Scientist: The target is the DNA mismatch repair protein MutT from Streptomyces: MSRLHLSPLGFSAQEITAVVELYASNPEYCRAAGEYDPDDVQHEQVASDLRAEVTTDGCEVLLARDQENSVIGLISLLHQHPGDGHPWIAMLIVHGAMQRRGLGRRLADLAEDRFRAAGRDNLRLCVFESMPSSLAFWTTLGWQEVRRGATNEHGRPVIVLQKMLT

The starting design is a 79-residue minibinder: MTIDEAIDEIIRLYKKYVDDLEMRVKLTSKFKKFLKENKGNPKLTTEAYKRLAEKFRKELPDKEELSILFPYPVRMRAY

The two are predicted to dock like this:
């Protein structure tokens, strides 16, 4: 639990099931996003969406694992967003049972370090307007709002945040 | 229909429906389905979104946030 490591998604049945559990353990997020029914997250839908994401140019999908190699989170990184040219955290999710233990901050730090090592000067992400706890989390980490007005593919309003990397 | 023709078409329709969010969400969904079914190549798909974003900024400058709509909603759960 105190040590995390990232590994690329390998698409084994066990890994897909673990990602299904990440979403199912985050019902507030699922309802905000409109992606999945948190009471009936479909394995095939998740696998198809992950495949599309992994095959997006410049996208990495990484599983966060503890020392027992159990999946406790997922982070998706987009090295150059086709819409604005900036690097993005496209997804960061922590298993619902593991939340409020600083894991989200640790994953965010790992993402920042990875892009800093790649020579990037900034990093972007968005949060749902309907999830003020997400906005508070990222604001506490030093992220600043740069844009409103966008939505996800299901029409859900988002707030674009940015952090400068030093 | 080619990828370039599909890009031109969705821009035309976005201009027509610039004040109709529900219609734009539907058009966006159809465009994603077209790319997934007709090309399959992820580099071509990423390039299509890049060209679309560039055209959004050029032809719909007061709605440029729509160019971000598409690769992914970004969500955080920390706590």
């Amino acid at each position: 639990m105190s040590r995390l490591h990232l590994s690329p998604l390998g698409f084994s049945a066990q890994e897909i099931t673990a990602v299904v559990e990440l979403y199912a353990s985050n019902p507030e997020y699922c309802r905000a996003a409109g992606e999945y029914d948190p009471d009936d997250v479909q394995h095939e839908q998740v696998a198809s969406d992950l495949r599309a994401e992994v095959t997006t140019d410049g996208c990495e999908v990484l599983l966060a694992r503890d020392q027992e190699n159990s999946v406790i989170g997922l982070i998706s990184l987009l090295h150059q967003h086709p819409g604005d040219g900036h690097p993005w955290i496209a997804m960061l999710i922590v298993h619902g049972a593991m939340q409020r233990r600083g894991l989200g901050r640790r994953l965010a730090d790992l993402a920042e370090d990875r892009f800093r090592a790649a020579g990037r000067d900034n990093l972007r992400l968005c949060v749902f307007e309907s999830m003020p706890s997400s906005l508070a989390f990222w604001t506490t980490l030093g992220w600043q709002e740069v844009r409103r007005g966008a939505t996800n593919e299901h029409g859900r309003p988002v707030i674009v945040l940015q952090k400068m990397l030093t | 229909m080619t990828i370039d023709e599909a890009i031109d078409e969705i821009i035309r329709l976005y201009k027509k429906y610039v004040d109709d969010l529900e219609m734009r969400v539907k058009l966006t969904s159809k465009f994603k389905k077209f790319l997934k079914e007709n090309k399959g190549n992820p580099k071509l798909t990423t390039e299509a979104y890049k060209r679309l974003a560039e055209k959004f900024r050029k032809e719909l400058p007061d709605k440029e946030e729509l160019s971000i709509l598409f690769p992914y909603p970004v969500r955080m759960r920390a706590y």

Where does it sit?

Colleague: Binder helix 3 lies against target Pro82 and Gly83, while helices 2 and 4 meet the target's stretch from Arg147 to His154. The binder's terminal loop reaches target residues including Tyr29, Met91 and Cys126. All structures and outcomes here are computed predictions, untested by experiment.

Scientist: In the first round, binder Thr46 in helix 3 rests against target Asp57. What is the impact of T46S on binding strength?

Colleague: Predicted binding strength is about the same. Serine only grazes target Pro82, so the threonine contact seems dispensable. The parent sequence, meaning the best so far, stays unchanged.

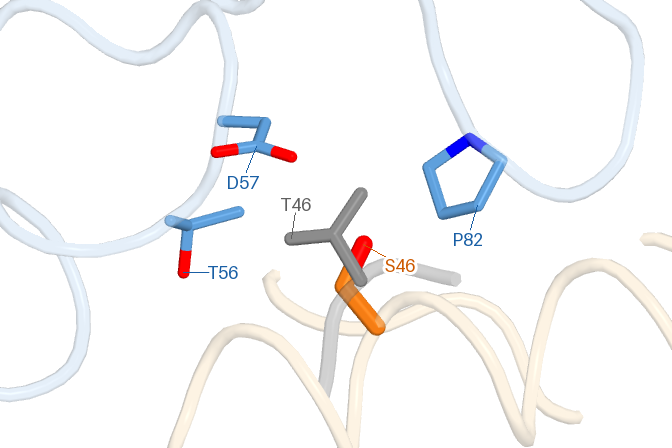
T46S near target Asp57 and Pro82, with the old side chain gray, the new one orange and target residues blue. Dashes in these pictures mark polar contacts in a single prediction; some don't hold up in repeat predictions, and the text doesn't count them.

Scientist: Pro73, in the binder's loop, brushes target Ala90. Does P73Q improve recognition?

Colleague: No, predicted recognition is essentially unaffected, and proline stays. Glutamine makes the same faint contact. Binder Arg75 gains a backbone-to-backbone hydrogen bond with target Ala90, without evident benefit.

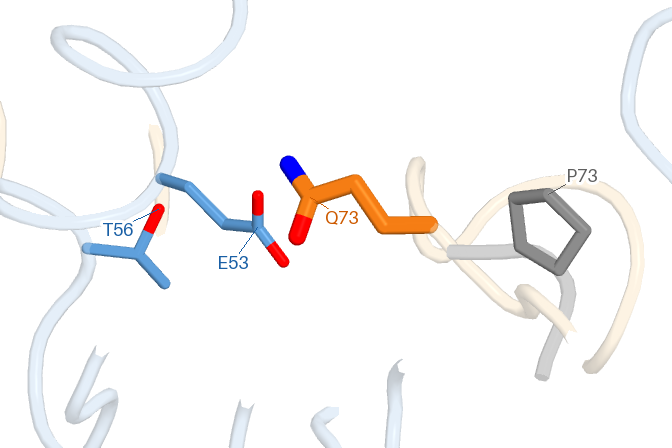
P73Q with target Glu53 and Thr56, the old binder laid onto the new pose.

Scientist: Binder Ala53 in helix 3 sits against target Gly83. Is A53I better, worse or equivalent?

Colleague: A worse binder, by prediction, with no reliable pose. Glycine lets a helix approach closely, and a bulky, branched isoleucine probably doesn't fit that gap.

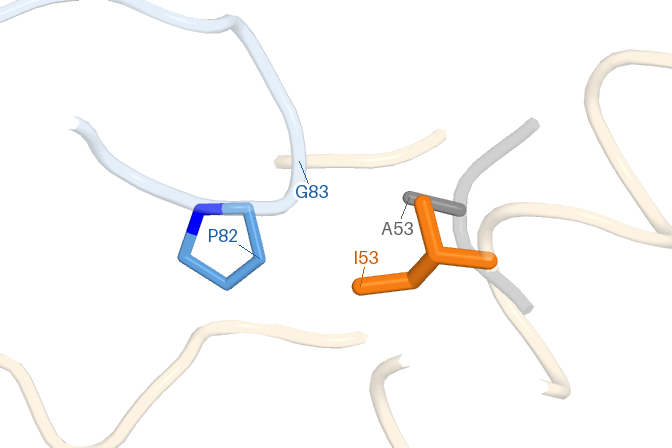
A53I beside target Pro82 and Gly83.

Scientist: Binder Leu69 in helix 4 contacts target Thr151 and Asn152. Tell me whether L69E affects binding.

Colleague: It seems to: predicted binding improves. Glutamate lies against target Ala150 and hydrogen-bonds to both the backbone and side chain of Thr151, while binder Ile68 also gains contact with Ala150. The carboxylate likely satisfies polar groups that leucine cannot. L69E enters the parent sequence.

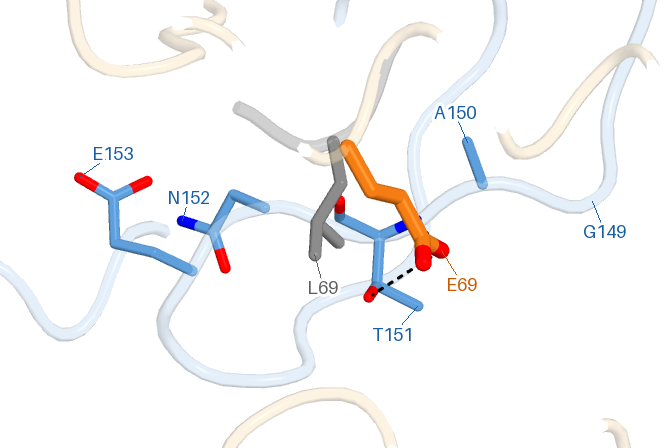
L69E along the target loop from Gly149 to Glu153.

Scientist: In this parent sequence, binder loop residue Arg75 forms salt bridges with target Glu35 and Asp49 and a hydrogen bond with Tyr36. Would R75P be a step backward?

Colleague: Yes, modelled binding worsens sharply, and the pose becomes uncertain. Proline removes the positive charge facing those acids and restricts the backbone; either could be responsible.

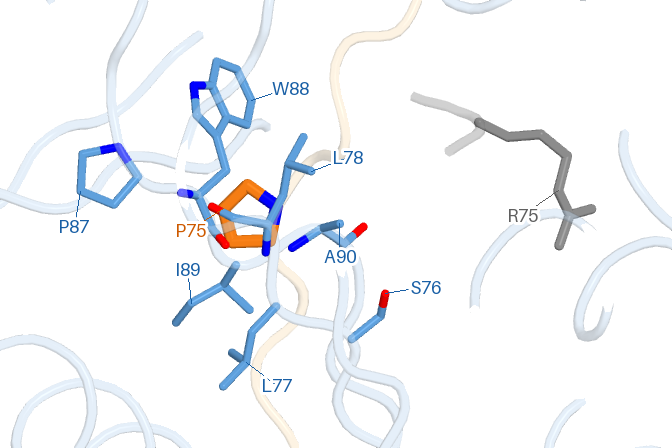
R75P laid onto the earlier pose, near target Leu78, Trp88 and Ala90.

Scientist: Ala78 in the same loop lightly touches target Tyr29, Cys126 and Val127. Is A78G favourable or unfavourable?

Colleague: Strongly unfavourable in the prediction, with no dependable placement. Such faint contacts hardly explain that, though glycine may make the loop too flexible.

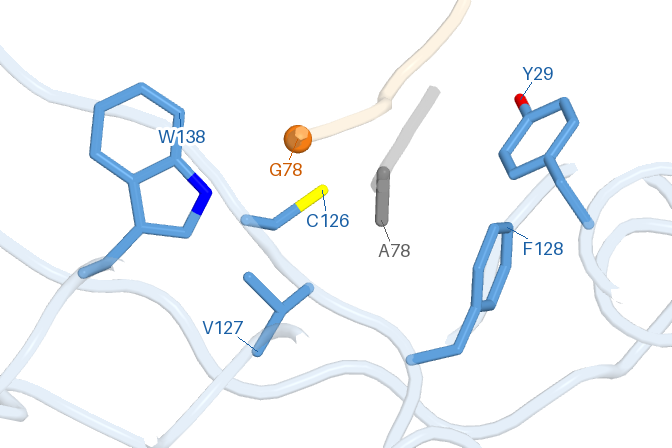
A78G among target Tyr29, Cys126 and Val127.

Scientist: Binder Glu65 in helix 4 lies against target Arg147 and Gly149. How does E65Y affect binding strength?

Colleague: Predicted strength increases greatly. Tyrosine keeps the same partners, and binder Arg24 gains a hydrogen bond to the backbone of target Gly149. The broad ring plausibly covers this stretch better than glutamate does. The parent sequence now carries E65Y+L69E.

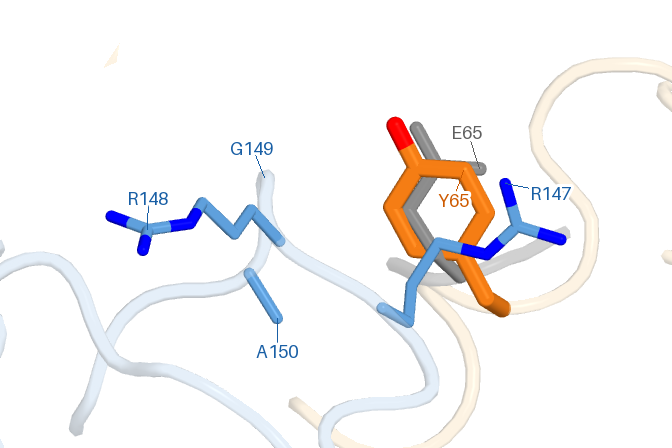
E65Y beside target Arg147, Arg148, Gly149 and Ala150.

Scientist: Binder loop residue Met76 nestles against target Met91 and Cys126. Does M76L confer improved recognition?

Colleague: No, computed recognition is far worse, and no clear pose emerges. Both residues are hydrophobic, so methionine's longer, unbranched shape may be what fits.

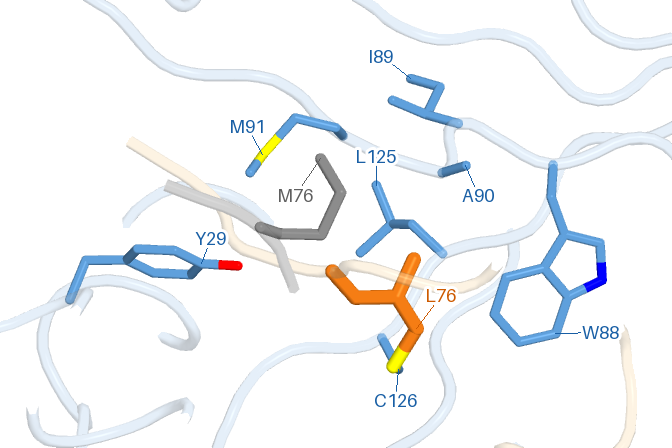
M76L near target Tyr29, Met91 and Cys126.

Scientist: Back to binder Tyr65, against target Arg147 and Gly149. How would you evaluate Y65D?

Colleague: As a much worse binder in the model, without a trustworthy pose. Both acidic residues trail tyrosine here, which suggests that a large, uncharged surface suits this spot despite the nearby arginine.

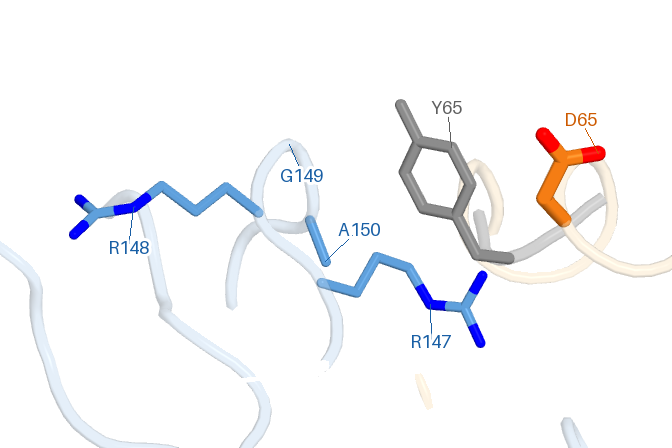
Y65D beside target residues Arg147 to Ala150.

Scientist: Binder loop residue Arg77 leans on target Tyr29. Does R77G affect binding?

Colleague: It doesn't appear to, by prediction. Glycine skims target Tyr29, Met91, Leu92, Ile93 and Ser134. Binder Tyr79 gains contact with target Leu92 and a backbone hydrogen bond with Arg100, and binder Pro42 meets target Thr55. These gains may offset the lost side chain. The parent sequence keeps arginine.

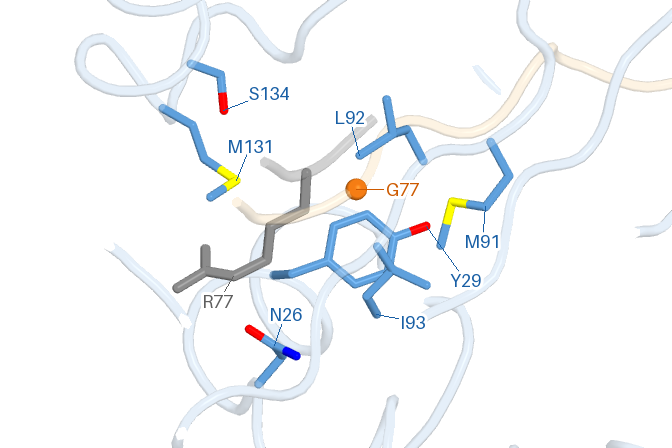
R77G with target Tyr29, Met91, Leu92 and Ser134.

Scientist: Binder Ser67 in helix 4 just reaches target Gly83. Would S67Q set this binder back?

Colleague: Yes, predicted binding worsens greatly. The pose shifts, leaving glutamine brushing target Ala150 and Thr151. Binder Ile68 loses target His81 and Trp88, and binder Arg24 loses its bond to target Gly149. New contacts from binder Lys32, Thr46 and Arg77 apparently cannot compensate.

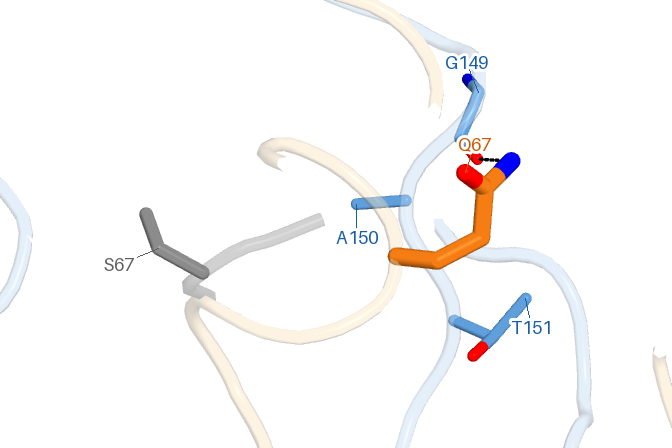
S67Q with target Gly149, Ala150 and Thr151, the old binder laid onto the new pose.

Scientist: Binder loop residue Val74 makes glancing contact with target Tyr29, Ala90 and Cys126. State whether V74A is favourable or unfavourable.

Colleague: Very unfavourable, as computed, and the placement is unresolved. The light contacts don't account for so large an effect; valine's bulk might help shape the loop.

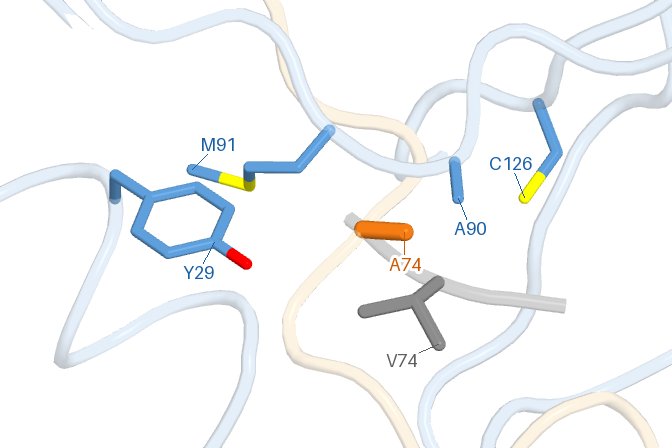
V74A among target Tyr29, Ala90, Met91 and Cys126.

Scientist: Binder Glu69 touches target Ala150 and hydrogen-bonds to Thr151. What does the reversal E69L do to binding strength?

Colleague: Expected strength falls steeply, with no reliable pose. Leucine's side chain cannot make those hydrogen bonds. The direction agrees with the earlier round, though the gap is larger with binder Tyr65 present.

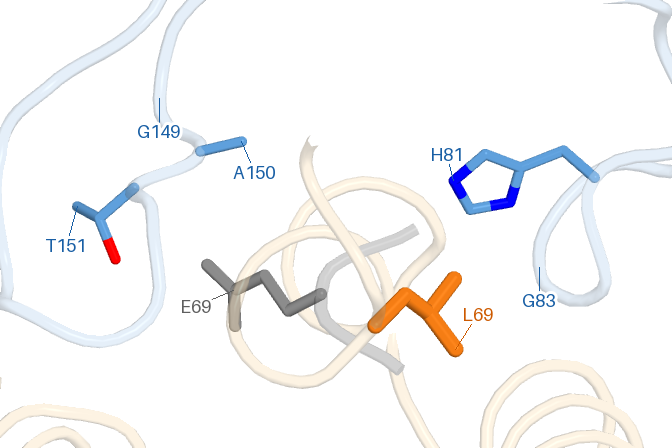
E69L near target His81, Ala150 and Thr151.

Scientist: And does E69S, replacing that same partner of target Thr151, improve recognition?

Colleague: No, predicted recognition is much poorer, again without a settled pose. Serine is polar but short. Taken with leucine, it suggests that the position needs glutamate's reach, its charge, or both.

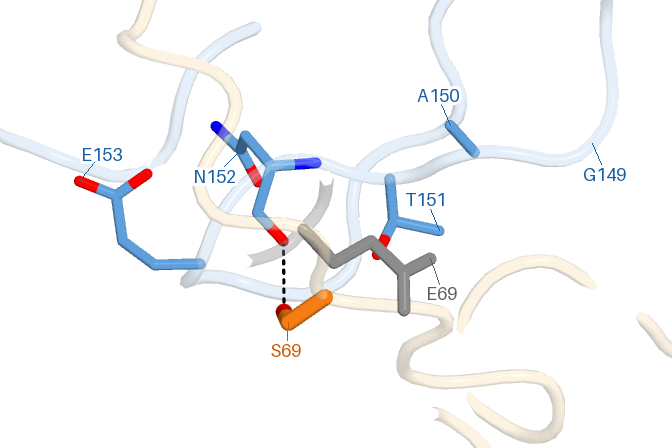
E69S along target residues Gly149 to Glu153.

Scientist: Binder Leu66 in helix 4 rests on target Ala150. Is L66Y better, worse or equivalent?

Colleague: Far worse, the prediction says, and its contacts cannot be placed with confidence. The larger ring may crowd the helix where it meets the target loop.

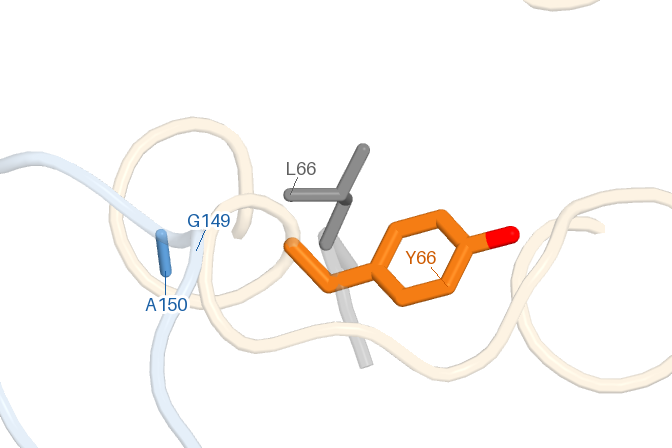
L66Y laid onto the earlier pose, beside target Gly149 and Ala150.

Scientist: Binder Thr28 in helix 2 has no consistent target contact. Tell me whether T28R affects binding.

Colleague: It seems to: modelled binding improves. Arginine hydrogen-bonds to the backbones of target Thr151 and Asn152 and to the Thr151 side chain, and lies against Glu153. Binder Pro42 also gains contact with target Asp57. Arginine's length probably spans a gap that threonine cannot. T28R joins the parent sequence.

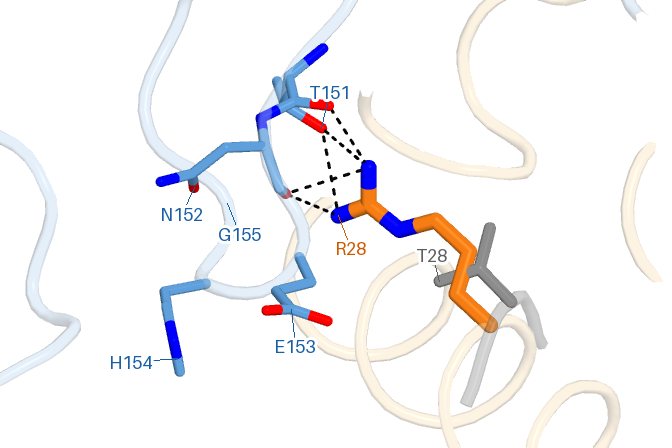
T28R beside target Thr151, Asn152 and Glu153.

Scientist: Which design ranks best overall?

Colleague: T28R+E65Y+L69E, predicted to bind far better than the start, with a confidently modelled interface: MTIDEAIDEIIRLYKKYVDDLEMRVKLRSKFKKFLKENKGNPKLTTEAYKRLAEKFRKELPDKEYLSIEFPYPVRMRAY

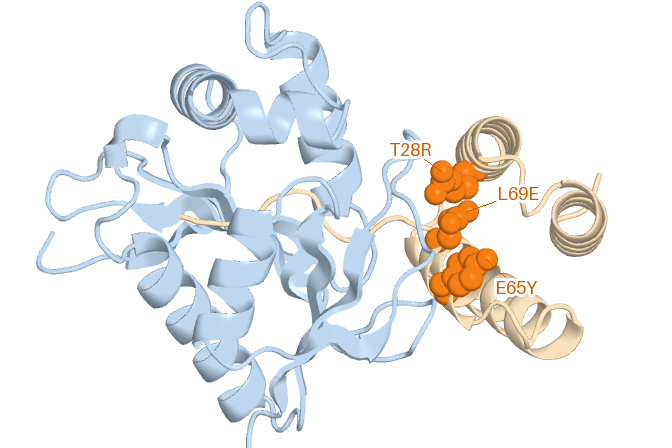
The final complex, with the target pale blue, the binder pale orange and side chains that differ from the start as orange spheres.

Scientist: So what does this target want from a binder?

Colleague: The predictions favour close engagement of the target stretch from Arg147 to Glu153. That means an aromatic ring at binder position 65, a long hydrogen-bond acceptor, glutamate, at 69, and a long donor, arginine, at 28. Around these, binder Ile68 sits against target His81 and Trp88, while binder Glu64 and Lys32 form salt bridges with target Arg147 and Glu153, although no edit tests those positions.

In the binder's loop, the predictions favour positive Arg75 facing the target's acids, flexible hydrophobic Met76, and keeping the side chains of Val74 and Ala78. The edits tried at binder positions 46, 73 and 77 make little difference. The predictions disfavour extra bulk at binder positions 53, 66 and 67, an acid at 65, leucine or serine at 69, proline at 75 and leucine at 76.